# Side-chain swaps in a minibinder against thioredoxin

Target, thioredoxin: MTTTHSIPVVDDDHFTAEVLEAERPVLVDFTAAWCPPCRMMKPVLEELAAERDDLAIVQVDVEDSTITAARYGVLSMPTFILFRGGAPVTQLVGARPKRRLERELDAVL

Starting minibinder: SLSREQIRAIVRFYRALYKLLRGTVRRVMAEGTGEERRDFLRHTRKFKRKLRRFARENGIEDEVREFIEAVERLP

The two are predicted to dock like this:
């Protein structure tokens, strides 16, 4: 039986509790359903979530959570922002291969 | 209630979304399956509704009129 790793979706109302107040660093994928590069990244994020315990991974749907997207200056999708201690520590714009994303995360974790 | 600065930030975000939707429409309509086209049209209708509601609720309809008109031309 293959276990499916679902990436939680966090909206404007829950962003503070689930991301800013989280004890672990949180990688936030700012995404949209109609965005093909965003869809390409979903299996990459699922692999990372299955492989790593040092961060949480969530998605924010920019069509539904416009306040959060605007607050963090998200103007292109996908955009990944790593949050630690309630603050963004890196921002990565655009789809990228898993190895590149891992290197970028490891550089700040 | 949103501040003026927050309203401007959200408008910039809507403009960025519009550019991405506009850039996607040609590919989806030319190369998409029937389901992909229907799903894309559902999202554009949702975007149109949210933009109109946002503009009305924040009293900026006149300020963003030309932008709303451009968005309404999306399929």
């Amino acid at each position: 039986m293959t276990t499916t790793h679902s990436i939680p979706v966090v909206d404007d109302d829950h962003f503070t509790a689930e991301v800013l107040e989280a004890e672990r660093p949180v990688l936030v994928d700012f995404t949209a359903a109609w965005c093909p590069p965003c869809r390409m990244m979903k299996p990459v994020l699922e692999e990372l979530a299955a492989e790593r315990d040092d961060l949480a991974i969530v998605q924010v749907d920019v069509e539904d959570s416009t306040i959060t997207a605007a607050r963090y200056g998200v103007l292109s999708m996908p955009t990944f922002i790593l949050f630690r201690g309630g603050a963004p520590v890196t921002q990565l714009v655009g789809a990228r291969p898993k190895r590149r994303l891992e290197r970028e995360l490891d550089a700040v974790l | 209630s949103l501040s003026r600065e927050q309203i401007r930030a959200i408008v910039r975000f809507y403009r960025a979304l519009y550019k991405l939707l506009r850039g996607t429409v040609r590919r989806v309509m030319a190369e998409g399956t029937g389901e992909e086209r229907r799903d894309f049209l559902r999202h554009t209708r949702k975007f149109k509704r949210k933009l109109r509601r946002f503009a009305r609720e924040n009293g900026i309809e006149d300020e963003v009129r030309e932008f709303i008109e451009a968005v309404e031309r999306l399929p």

Every complex described here was modelled, and every outcome was predicted from those models rather than measured.

## 1. Positions 12, 13 and 43

The first variant combined p.Arg12His, p.Phe13Tyr and p.His43Phe, and it underperformed the starting sequence in silico. Originally, Arg12 on the binder's first helix grazed target Leu75, while its neighbor Phe13 lay against target Val62, Thr66 and Ala69. On the second helix, His43 touched target Trp34 and hydrogen-bonded to target Glu63.

The variant could not be placed reliably on the target, and no single swap could be blamed. The starting design remained the parent sequence, on which the next variant was built.

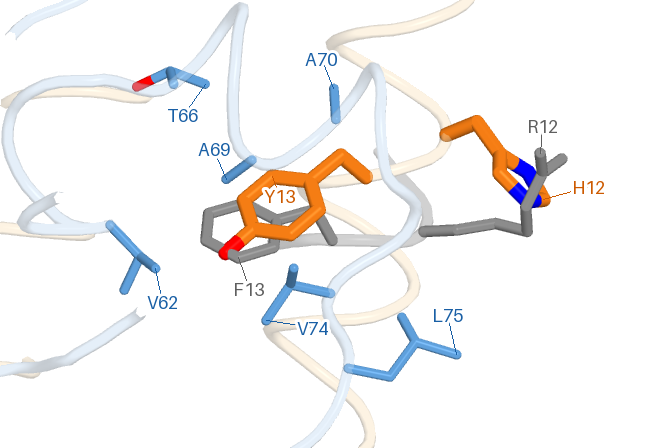
Binder swaps p.Phe13Tyr and p.Arg12His near target Val62, Thr66, Ala69 and Leu75, with old side chains gray, new ones orange and target residues blue. Each close-up shows one of several predicted models, with close polar atoms joined by dashes; the description keeps to bonds found in a majority of the models.

## 2. Position 43

On its own, p.His43Lys was disfavored by the calculation. The model gave no dependable binding arrangement, so the lysine's contacts were unknown. Although lysine could in principle pair with target Glu63, histidine's compact, polar ring may have fitted better between that residue and target Trp34. The binder kept His43.

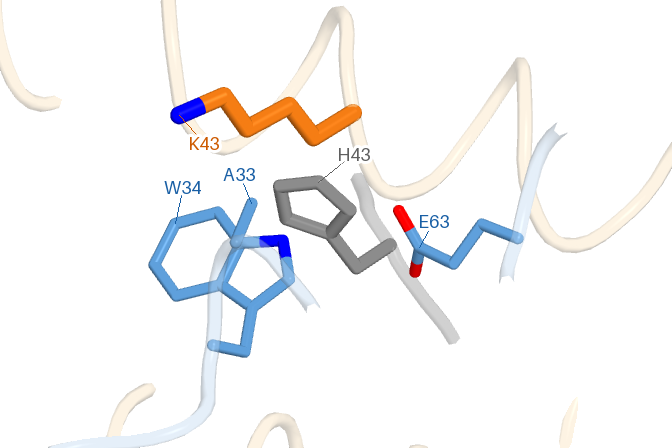
Binder swap p.His43Lys beside target Ala33, Trp34 and Glu63.

## 3. Positions 14 and 17

With p.Tyr14Arg and p.Leu17Met, both on the first helix, predicted affinity rose. Binder Tyr14 had only brushed target Thr66, whereas arginine hydrogen-bonded to it and formed a salt bridge with target Glu63. Binder Leu17 had leaned on target Trp34, but the longer, flexible methionine reached target Leu75 and Met77 instead, while binder Leu20 lost touch with Met77.

Either the charge pairing or the new nonpolar fit could have supplied the gain. This variant became the parent sequence.

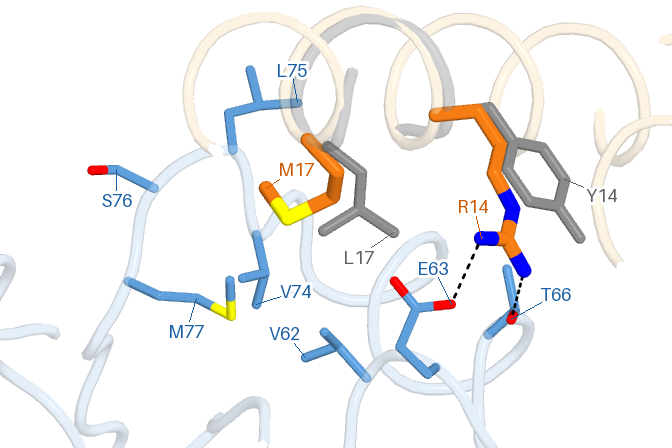
Binder swaps p.Leu17Met and p.Tyr14Arg with target Glu63, Thr66, Leu75 and Met77.

## 4. Positions 2, 14 and 40

Together, p.Leu2Gly, p.Arg14Lys and p.Phe40Asp were predicted to destabilize the complex severely. In the parent sequence, the loop residue Leu2 skimmed target Ile67, Arg14 engaged target Glu63 and Thr66, and Phe40 on the second helix rested on target Trp34.

No trustworthy placement emerged for the variant. Setting a charged aspartate against the tryptophan ring was a plausible cost, though the other swaps may have contributed. None was carried forward.

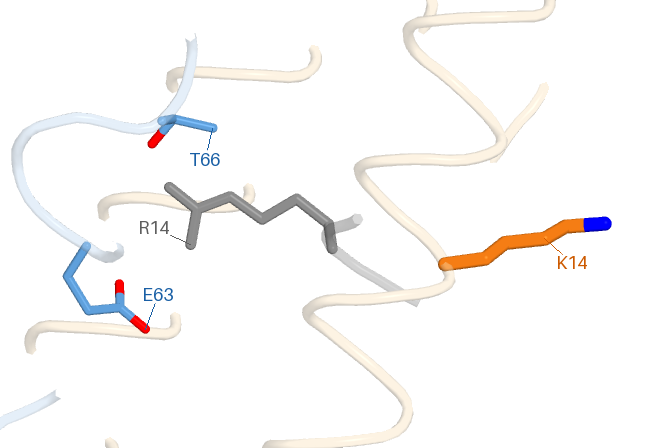
Binder swap p.Arg14Lys near target Glu63 and Thr66, with the variant superimposed on the parent's pose.

## 5. Positions 13, 14 and 16

The swaps p.Phe13Val, p.Arg14Val and p.Ala16Gly left predicted affinity about the same. Binder Val13 still met target Ala69 and Ala70 but no longer reached Val62 or Thr66. Binder Val14 gave up the arginine's polar bonds, and Gly16 scarcely met target Leu75.

Elsewhere, binder Met17 traded target Leu75 for Val62, and binder Lys46 lost its salt bridge to target Asp64. New contacts from binder Leu20 to target Met77 and from binder Phe47 to target Glu63 may have offset the losses. The parent sequence stayed.

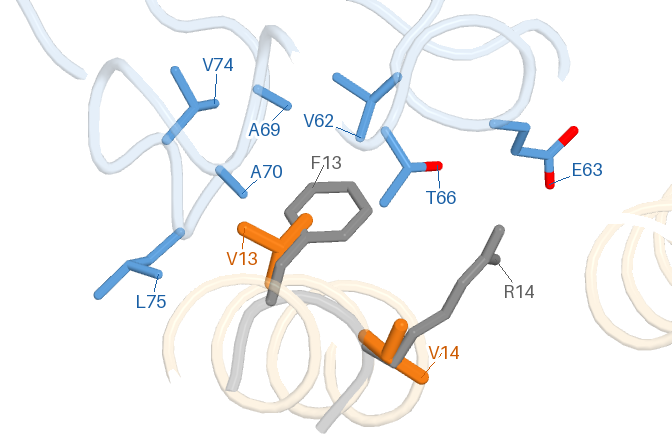
Binder swaps p.Phe13Val and p.Arg14Val facing target Val62, Glu63, Thr66, Ala69 and Ala70.

## 6. Position 21

The variant carrying p.Leu21Ile underperformed by a wide margin in silico. Leu21, on the binder's first helix, had sat against target Trp34, and with isoleucine the model found no convincing complex. The two side chains are equal in size, but isoleucine branches closer to the backbone, which suggested that shape mattered here beyond hydrophobicity. Leucine was retained.

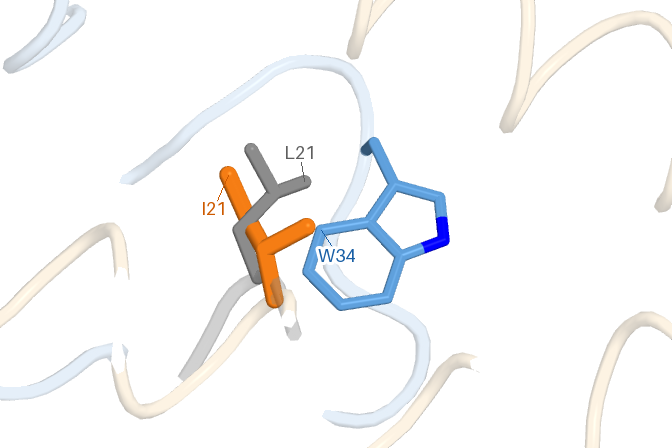
Binder swap p.Leu21Ile next to target Trp34.

## 7. Position 40

The single swap p.Phe40Met was predicted to stabilize the complex greatly. Both the old and the new side chain contacted target Trp34, and binder Thr24 now joined them there. The partner of position 40 had not changed, so the contacts hardly explained so large a gain. Perhaps a flexible thioether conformed to the tryptophan better than a rigid ring. Met40 entered the parent sequence.

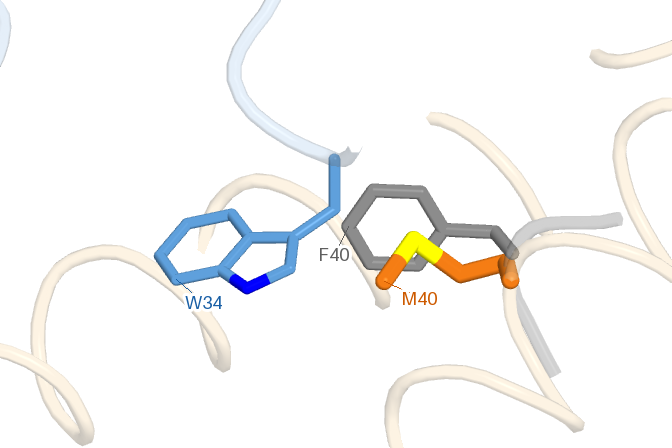
Binder swap p.Phe40Met alongside target Trp34.

## 8. Position 14

After p.Arg14Ile, the modelled interface improved. The arginine's salt bridge to target Glu63 and hydrogen bond to target Thr66 disappeared, and isoleucine made no lasting contact of its own. However, binder Ala9, His43 and Phe47 gained contacts with target Ala70, Ala33 and Glu63, respectively. Binder Ile10 left target Thr66, and binder Lys46 parted from target Asp64.

The benefit seemed indirect, possibly a resettling of the helices, and showed that a residue forming a salt bridge need not be the best choice. This variant became the parent sequence.

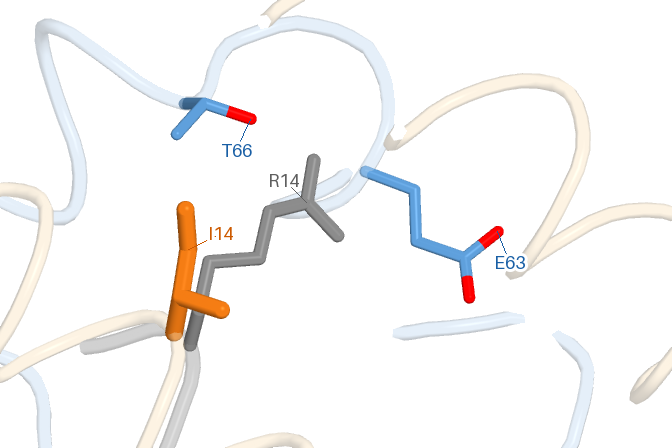
Binder swap p.Arg14Ile opposite target Glu63 and Thr66.

## 9. Positions 28, 30 and 46

The calculation was essentially indifferent to p.Val28Tyr, p.Ala30Val and p.Lys46Arg. None of the replaced residues had held a persistent contact. On the binder's first helix, Tyr28 now reached target Pro36 and hydrogen-bonded to target Arg39, while Val30 found no partner. On the second helix, Arg46 only grazed target Glu63. The added contacts brought no net advantage, and the swaps were dropped.

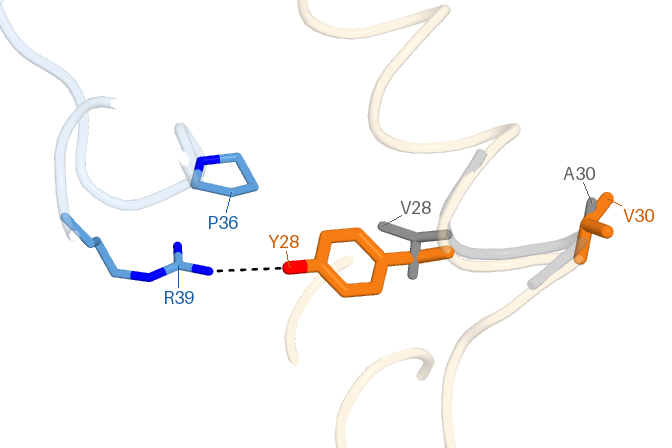
Binder swaps p.Val28Tyr and p.Ala30Val, shown with target Pro36 and Arg39.

## 10. Positions 13, 14 and 39

A variant with p.Phe13His, p.Ile14Arg and p.Asp39Glu outperformed the parent sequence in silico. Binder His13 kept the phenylalanine's contacts with target Val62, Ala69 and Ala70, left Thr66, and reached Val74, hydrogen-bonding to its backbone. The restored binder Arg14 bonded to the backbone of target Val62, paired with Glu63 and lay along Thr66. Binder Glu39, like the aspartate before it, had no steady partner.

Binder Leu2 and Ile10 also settled onto target Ile67, and binder Arg12 onto target Leu75, while binder Ala9, Lys50 and Phe54 lost contacts. Satisfying the target's polar backbone groups may have driven the gain, but no swap was tested separately. All three were carried forward.

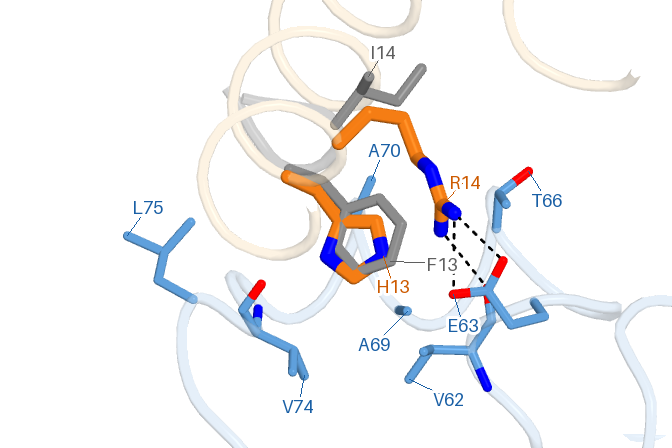
Binder swaps p.Phe13His and p.Ile14Arg among target Val62, Glu63, Thr66, Ala70 and Val74.

## 11. Positions 3, 12 and 17

With p.Ser3Asp, p.Arg12Tyr and p.Met17Phe, predicted affinity fell sharply. Binder position 3, in a loop, stayed off the target, and Tyr12 met target Leu75 as arginine had. Binder Phe17 kept target Val62 and Met77 but lost Leu75.

Although binder Thr24 gained target Trp34, binder Ile10, His13 and Ala16 separated from target Ala70, Val62 and Leu75, respectively. One reading was that a stiff ring at position 17 propped the helix away, though the other swaps could not be excluded. The parent sequence was kept.

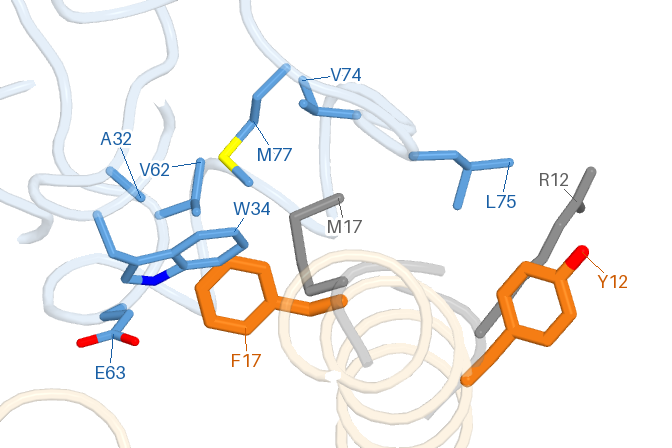
Binder swaps p.Met17Phe and p.Arg12Tyr near target Trp34, Val62, Leu75 and Met77.

## 12. Position 20

The first-helix swap p.Leu20Trp was disfavored by the calculation. Tryptophan touched the same target residues as leucine, namely Trp34, Ser76 and Met77, so the contacts did not account for the result. The larger ring may have crowded a space that leucine already filled. The binder kept Leu20.

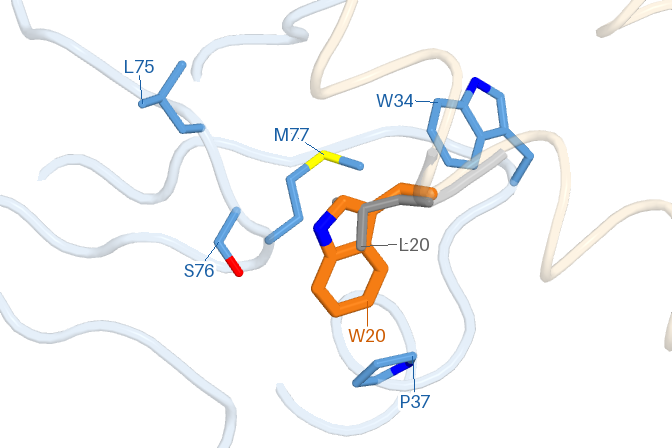
Binder swap p.Leu20Trp beside target Trp34, Ser76 and Met77.

## 13. Position 10

Following p.Ile10Leu on the first helix, the modelled interface deteriorated. Leucine preserved the contacts with target Ile67 and Ala70 and added Thr66. Yet binder Leu2 lost target Ile67, binder His13 no longer nestled against target Val74, and binder Arg14 lost its bond to the backbone of target Val62. The altered branching apparently disturbed the neighbors' fit, and the swap was discarded.

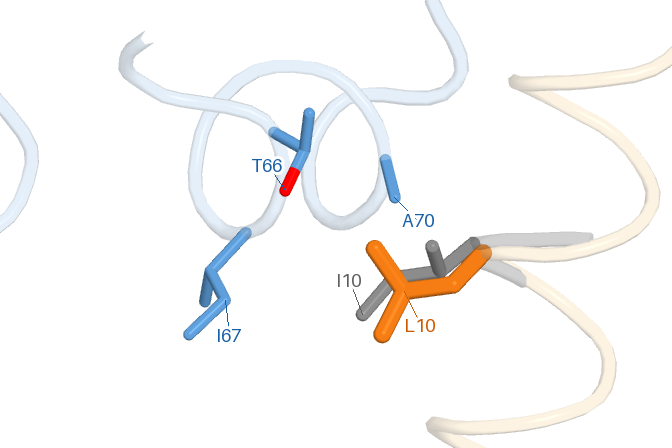
Binder swap p.Ile10Leu facing target Thr66, Ile67 and Ala70.

## 14. Positions 14 and 17

The pair p.Arg14Met and p.Met17Gln was predicted to destabilize the complex strongly. Binder Met14 lacked the arginine's bonds to target Val62 and Glu63 and merely skimmed Thr66. Binder Gln17 retained target Met77 but not Val62 or Leu75. Binder Leu2, Ile10 and His13 also lost contacts, while Thr24 and Lys50 gained some.

Because Arg14 had been replaced without harm in variants 5 and 8, the polar amide on a nonpolar patch seemed the likelier cause, although arginine may have mattered more beside His13. Neither swap was kept.

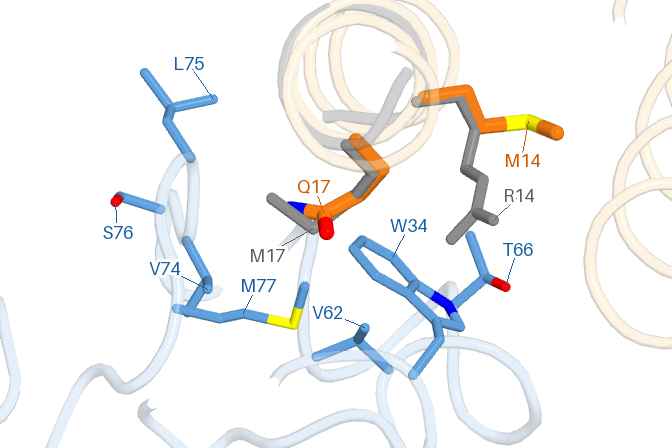
Binder swaps p.Met17Gln and p.Arg14Met with target Val62, Thr66, Leu75 and Met77.

## 15. Positions 9 and 21

When p.Ala9Arg and p.Leu21Tyr were combined on the first helix, predicted affinity dropped steeply. Binder Arg9 brushed target Ala70, as alanine had, and also Arg71. Binder Tyr21 still met target Trp34, as did Thr24 now. However, binder Leu2 left target Ile67, and target Val62 lost both its hydrogen bond with binder Arg14 and its contact with binder Met17.

Together with variant 6, this suggested a strict shape requirement at position 21, though Arg9 may have shared the blame. The parent sequence stood.

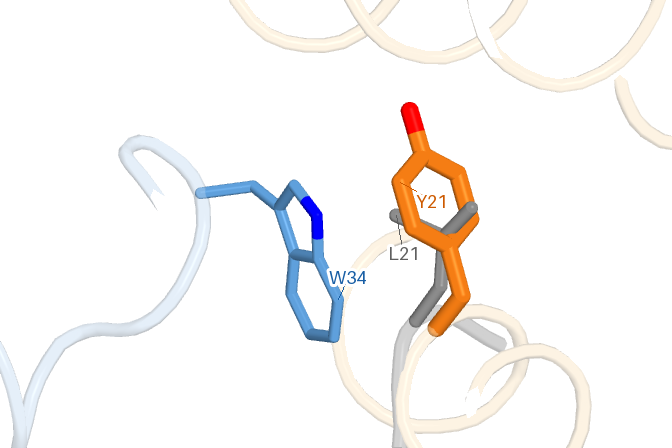
Binder swap p.Leu21Tyr next to target Trp34.

## 16. Position 46

Tested alone, p.Lys46Arg performed about as well as the parent sequence in silico. In this background, binder Lys46 formed a salt bridge with target Asp64, and arginine did the same. Either positive side chain appeared adequate, and lysine stayed.

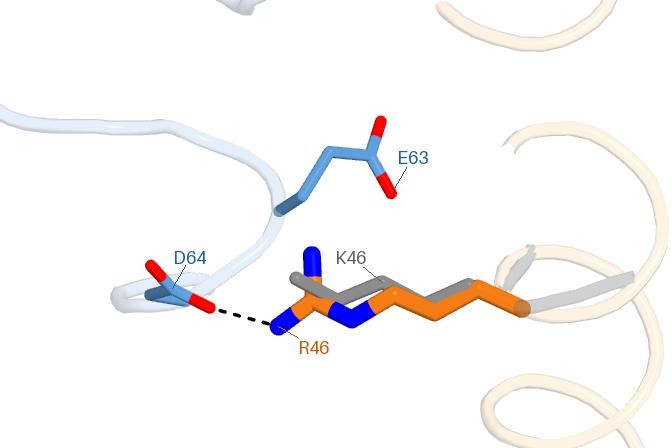
Binder swap p.Lys46Arg near target Glu63 and Asp64.

## The resulting design

Variant 10 was the best overall and far outperformed the starting sequence in silico. It differed from the start by p.Phe13His, p.Tyr14Arg, p.Leu17Met, p.Asp39Glu and p.Phe40Met, and its interface was predicted with confidence.

Final sequence: SLSREQIRAIVRHRRAMYKLLRGTVRRVMAEGTGEERREMLRHTRKFKRKLRRFARENGIEDEVREFIEAVERLP

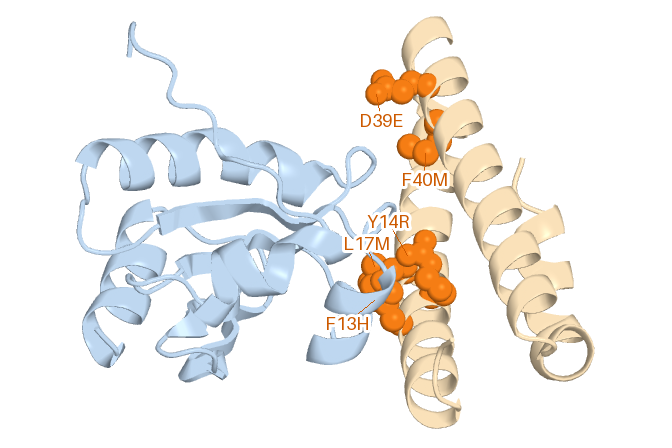
The whole final complex, with thioredoxin pale blue, the binder pale orange and side chains that differ from the start as orange spheres.

## What thioredoxin asked of a binder

The predictions favored closely fitted side chains around target Trp34, supplied by binder Leu20, Leu21, Met40 and His43. Methionine at position 40 gave the largest gain traceable to one swap. On the neighboring patch of target Val62, Leu75 and Met77, the favored designs carried a flexible, nonpolar methionine at binder position 17, although it was never varied alone. Against target Ile67 and Ala70, isoleucine was preferred to leucine at binder position 10.

Among polar contacts, the calculation favored a combination in which binder His13 and Arg14 hydrogen-bonded to the target backbone, with Arg14 also pairing with target Glu63. That preference seemed to depend on context, since isoleucine did better at position 14 beside Phe13. Either lysine or arginine served at binder position 46, opposite target Asp64.

The predictions argued against tryptophan at binder position 20, isoleucine at 21 and lysine at 43. Less directly, through combined swaps, they also argued against phenylalanine or glutamine at 17, tyrosine at 21 and aspartate at 40. Overall, they favored a matching shape at the center of the interface over added bulk or extra contacts at its edge.